Engineer: What is the target?

Analyst: It is a bacterial bAvd-like domain-containing protein, and the sequence used may be just one domain of it. The site is a mostly helical surface where hydrophobic side chains are bordered by polar and charged ones.

Engineer: Here is the target sequence: MKYPKIERYSLGQMTQAKILELVECVLTASSTPERSRVEILFRASALLDLVKLQIRLGYEVQALNEKYYLTLQTKLQEIGKMLGGWIKTTTKGAR

The starting design is a 90-residue minibinder: MSKDDDDDDDDKYERYAIRLIYALMDLMVYLIFVALDQAIKDAKDDGDDDPELIEPMRYLFRSIEPIYILKEIAKEIFKKDKDDDDDDDD

Co-folded model of the target and the binder:
Amino acid sequence: MKYPKIERYSLGQMTQAKILELVECVLTASSTPERSRVEILFRASALLDLVKLQIRLGYEVQALNEKYYLTLQTKLQEIGKMLGGWIKTTTKGAR
Amino acid sequence: MSKDDDDDDDDKYERYAIRLIYALMDLMVYLIFVALDQAIKDAKDDGDDDPELIEPMRYLFRSIEPIYILKEIAKEIFKKDKDDDDDDDD
């Protein structure tokens, strides 16, 4: 069953907006001194978690088929590994 | 190699930042593809044209521009001289 068209596209729009916020956090972190960077990276992690939730919701409401959902999960996991690695390196130096 | 690690932290953080930017752009492009595929299927299923389809297409077009901007910023800031992405520019 299709979810109403406008609500599916609103969810997609919200997801893309959060991805852009995440990109902004990454850019800000790259230009921020290491001691202040960790807070920005934690915000990026929260945004990533929100994107993961939005993608799962898209699958739950049948706005995403299983193939698209699994591919998106793989991409999100790769992003999570990179962000997690950056957070670990930053917190090790900034503690 | 011993001397290369002696310099600033910019190389390390550039690697994290540029890899994340490319991965996020890849995610965004894929989401746009998914949205386009869904819009095409909705148009075929409906049989009549619904104004609601115009908004998804407008959103898709607006989403492409930020991706190009982010790609250019990443190239400018991080100097991809050392980072050969798999056929990214080719």

What are the comparisons based on?

Analyst: Structures and effects alike are computed from a model of the interface, not measured.

Engineer: The starting design is the current lead. What does Y13→Q do in the binder's first helix?

Analyst: It scores level with the current lead and is not kept. Tyrosine hydrogen-bonds to the target's E34 and lies against R37 and W86. Glutamine gives up E34 but touches and hydrogen-bonds to the other two, so one polar arrangement seems to substitute for another.

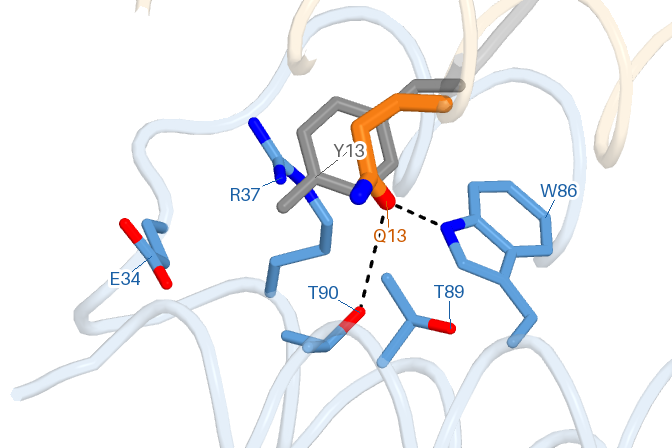
Y13→Q near target E34, R37 and W86, with the old side chain gray, the new one orange and target residues blue. Throughout, dashed lines are the polar contacts of just the one model drawn; the text goes by what most predictions agree on, which may be fewer bonds.

Engineer: And Y59→R, in the second helix?

Analyst: This mutation is predicted to be tolerated, without a gain. The tyrosine rests on target G12, Q13 and Q16 and hydrogen-bonds to Q16, while arginine finds no lasting partner. Binder S63 also loses its bond to Q16. The contacts don't explain why these losses cost so little.

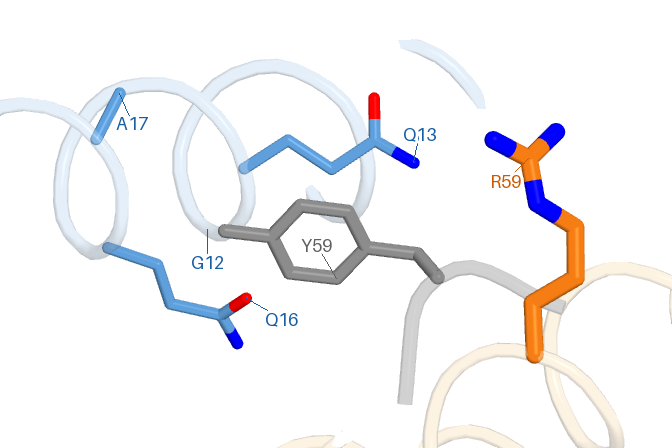
Y59→R beside target G12, Q13, Q16 and A17.

Engineer: What about D50→Y, in the loop between the helices?

Analyst: Predicted binding is essentially unchanged. The aspartate's salt bridge to target K5 disappears, and tyrosine makes no consistent contact. Binder E52 now pairs with K5, which may compensate.

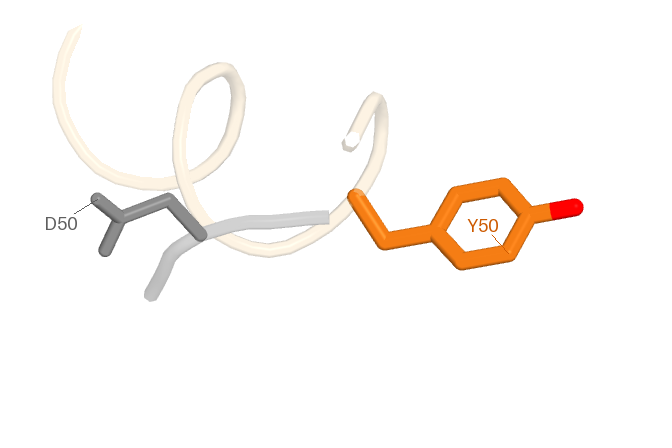
D50→Y, with the old binder overlaid on the new pose and no target residue near enough to draw.

Engineer: How does the charge reversal D42→R fare?

Analyst: The variant scores about the same as the current lead. In the first helix, D42 touches target K5, forms a salt bridge with R8 and hydrogen-bonds to Y9. Arginine puts a like charge beside R8, but bonds to the backbone of target Q62. Binder V34 and Q38 also gain contacts with target L64 and Y68, respectively, perhaps offsetting the repulsion.

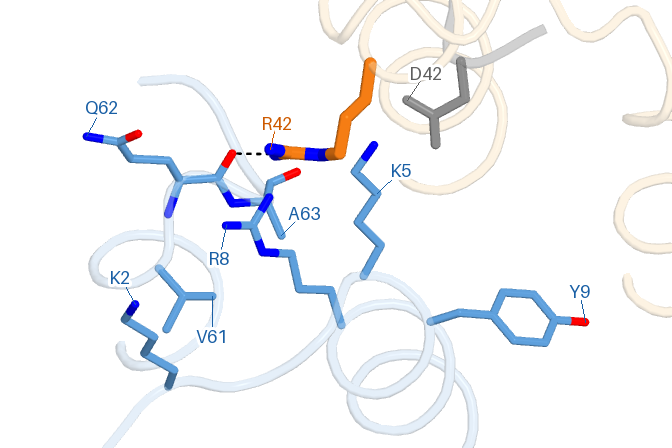
D42→R among target K5, R8, Y9 and Q62.

Engineer: What happens with L70→I in the second helix?

Analyst: It is predicted to be neutral. Leucine touches target V23, and isoleucine reaches both V23 and L20. Either hydrophobic shape appears to suit this nonpolar patch.

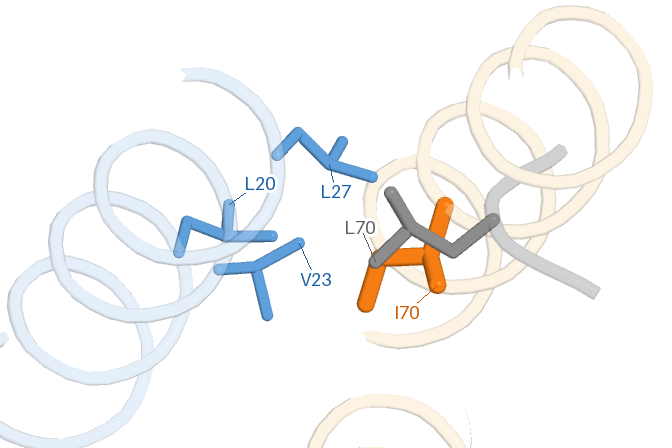
L70→I facing target L20, V23 and L27.

Engineer: And I73→A, a turn further along?

Analyst: That scores on a par with the current lead. Isoleucine only grazes target L27, so alanine has little to lose. Contact with target V23 passes from binder L70 to M25.

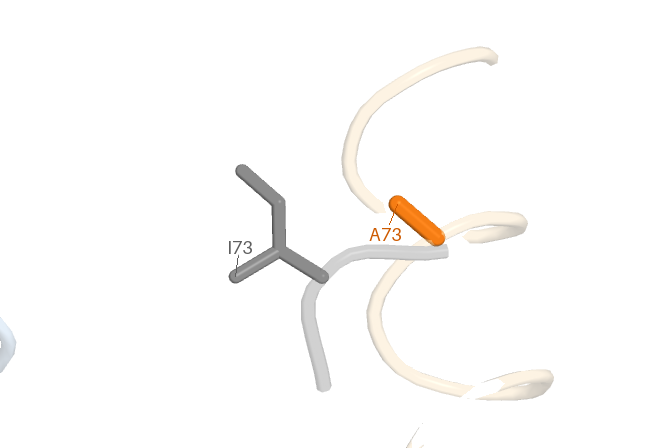
I73→A, with the old binder overlaid on the new pose and no target residue within drawing range.

Engineer: What does D37→R do in the first helix?

Analyst: Predicted affinity hardly moves. Aspartate lies against target Y68 and hydrogen-bonds to it, and arginine keeps the bond with less packing. A tyrosine hydroxyl can donate or accept a hydrogen bond, which may be why either charge works.

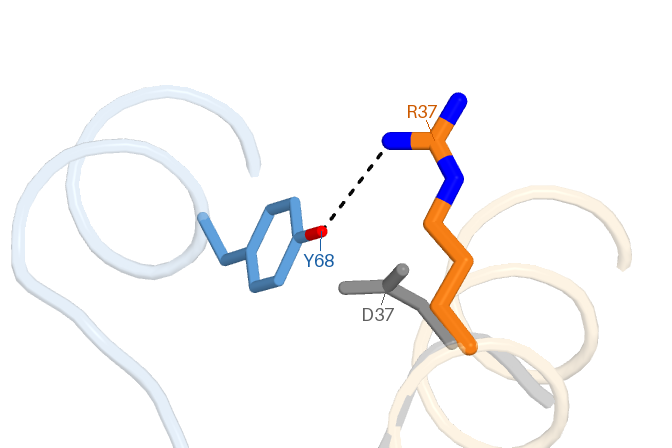
D37→R next to target Y68.

Engineer: How about L53→Y in the second helix?

Analyst: The model scores it neither above nor below the current lead. Leucine just brushes target Y9, and tyrosine settles on no target residue, so the added ring seems to go unused.

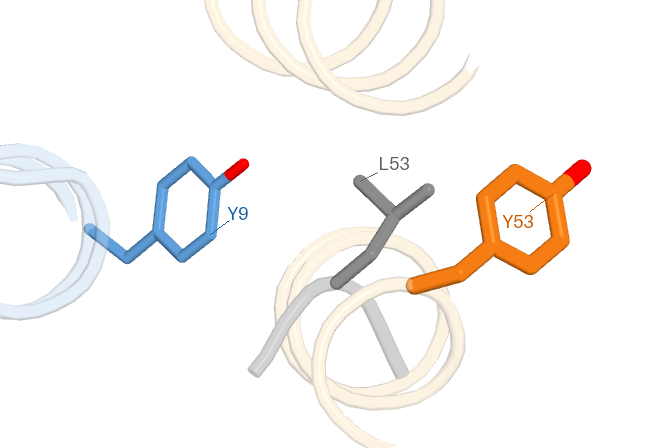
L53→Y near target Y9.

Engineer: Y30→G removes a whole side chain from the first helix. What follows?

Analyst: It is predicted to be tolerated, with no advantage. The ring lies across target Y68, T71, L72 and K75, whereas glycine only skims L72. Binder L27 gains contact with target L72 and L76, and binder D26 sits closer against K75. That repacking may make up for the missing ring.

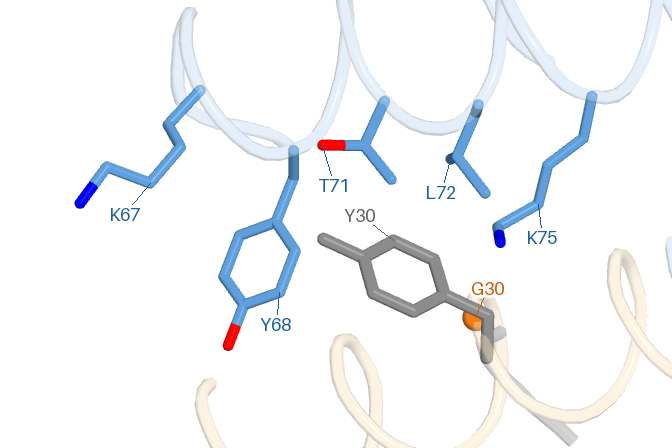
Y30→G opposite target Y68, T71, L72 and K75.

Engineer: And Y16→Q, earlier in that helix?

Analyst: The variant is predicted to bind about as tightly as the current lead, which remains the starting design. Tyrosine covers target G85 and W86 and hydrogen-bonds to T89. Glutamine keeps only W86, adding a hydrogen bond there, and that appears to be enough.

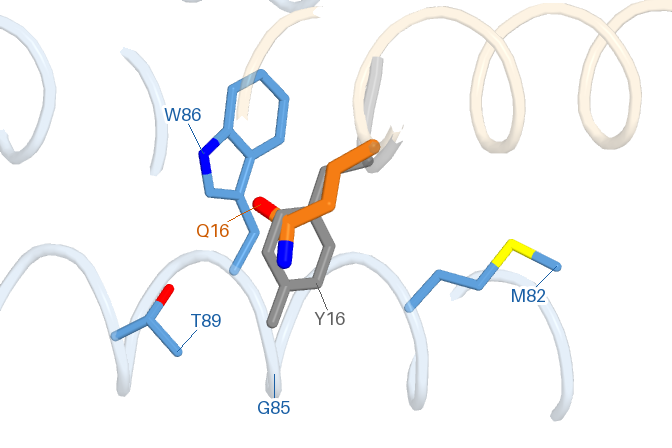
Y16→Q beside target G85, W86 and T89.

Engineer: What comes of P56→Q in the second helix?

Analyst: This variant scores above the starting design and becomes the current lead. Proline touches target Y9. Glutamine preserves that contact and adds a hydrogen bond to target Q13, which proline's side chain cannot make. The bond may account for the gain, though replacing proline could also steady the helix.

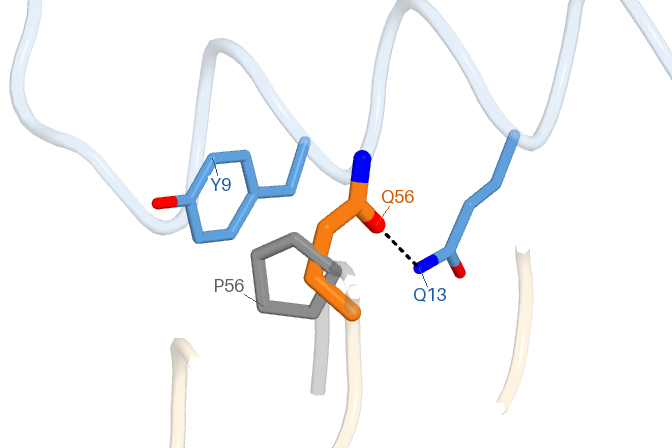
P56→Q with target Y9 and Q13.

Engineer: With Q56 in place, what does D26→S do in the first helix?

Analyst: It is predicted to be severely damaging, so D26 stays. Aspartate forms a salt bridge with target K75, and neutral serine offers only a hydrogen bond. Binder Q56 also shifts its bond from target Q13 to Y9. The charge pair probably matters here, and a new salt bridge between binder E52 and target K5 does not rescue the variant.

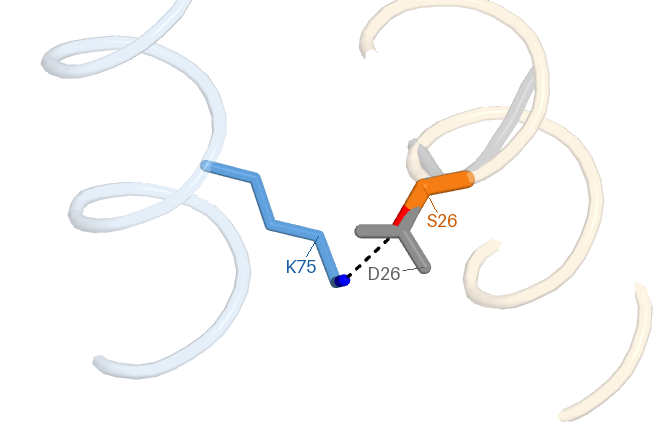
D26→S facing target K75.

Engineer: And L60→M in the second helix?

Analyst: The variant is predicted to bind more weakly and is dropped. Leucine has only a glancing contact with target Q16, and methionine has no persistent one, which explains little. However, binder Q38 and Y59 lose their hydrogen bonds to the backbone of target A63 and Q13, respectively, so the effect may be indirect.

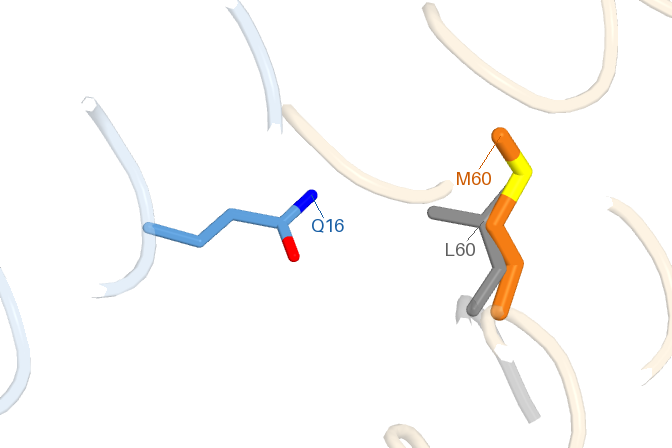
L60→M near target Q16.

Engineer: Back at binder position 16, how does Y16→H compare?

Analyst: It scores even with the current lead, so tyrosine stays. Histidine remains against target W86 but lets go of G85 and T89. Glutamine loses the same partners, suggesting that those contacts are dispensable.

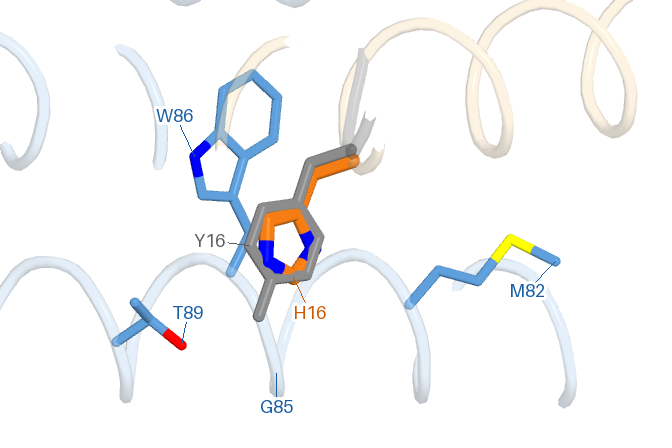
Y16→H beside target G85, W86 and T89.

Engineer: What about L24→F in the first helix?

Analyst: That scores far below the current lead and is discarded. Leucine nestles among target I19, L22, V23 and I79. Phenylalanine touches all of these plus V26, while binder Y59 loses its bond to the target Q13 backbone. The rigid ring is probably too bulky for this hydrophobic pocket, so extra contact need not mean a better fit.

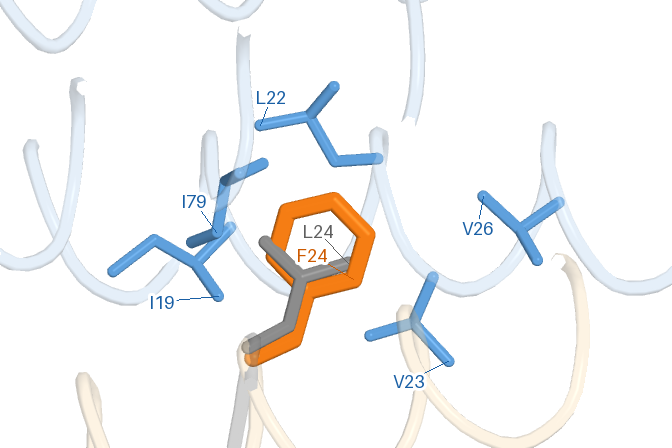
L24→F among target I19, L22, V23, V26 and I79.

Engineer: And P66→E in the second helix?

Analyst: It is predicted to be advantageous and becomes the current lead. In the preceding lead, proline has no regular contact with the target, and glutamate merely brushes target L20, so contacts don't explain the gain. Proline lacks the backbone NH that helices use for hydrogen bonding, and replacing it may give a more regular helix.

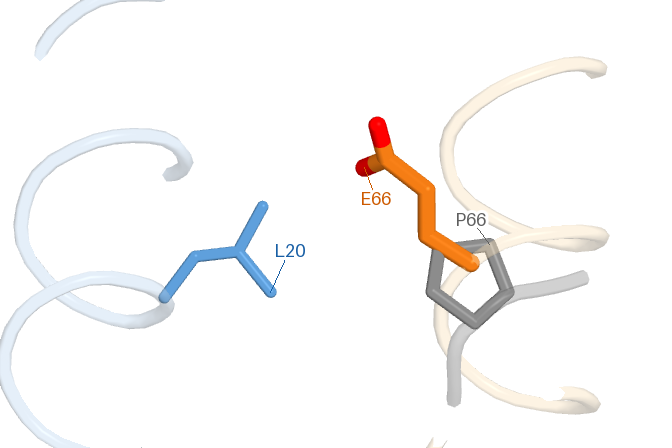
P66→E near target L20.

Engineer: Which design is best overall?

Analyst: The one carrying P56→Q/P66→E, which scores far above the starting design and has a confidently predicted interface. Its sequence is: MSKDDDDDDDDKYERYAIRLIYALMDLMVYLIFVALDQAIKDAKDDGDDDPELIEQMRYLFRSIEEIYILKEIAKEIFKKDKDDDDDDDD

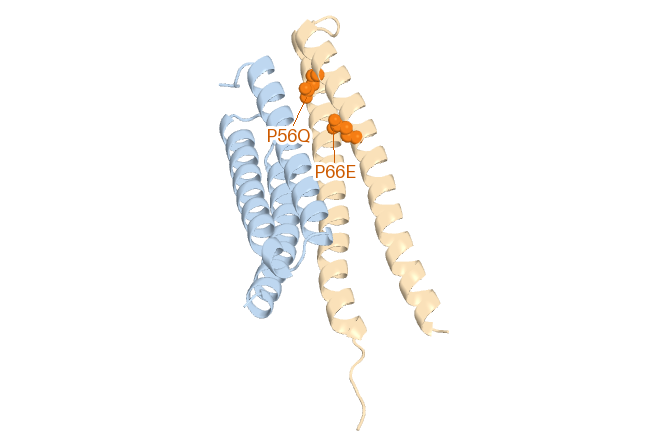
The final complex, with the target pale blue, the binder pale orange and the side chains changed from the start as orange spheres.

Engineer: So what does this target want from a binder?

Analyst: The predictions favor a helix that lays hydrophobic side chains along the target's nonpolar surface, including I19, V23, I79 and M82. Binder L20, I21, A23, L24, L27 and M28 form that core, though only position 24 is tested, and it prefers leucine to the bulkier phenylalanine. Beside the core, the model favors a negative charge at binder position 26 to pair with target K75.

In the second helix, the predictions favor glutamine at 56, within reach of target Y9 and Q13, glutamate at 66 and leucine at 60. Binder positions 13, 16, 30, 37, 42, 50, 53, 59, 70 and 73 accept the single mutations tried, with no predicted gain. The choices to avoid are extra bulk at 24, loss of the charge at 26, methionine at 60 and proline at 56 or 66.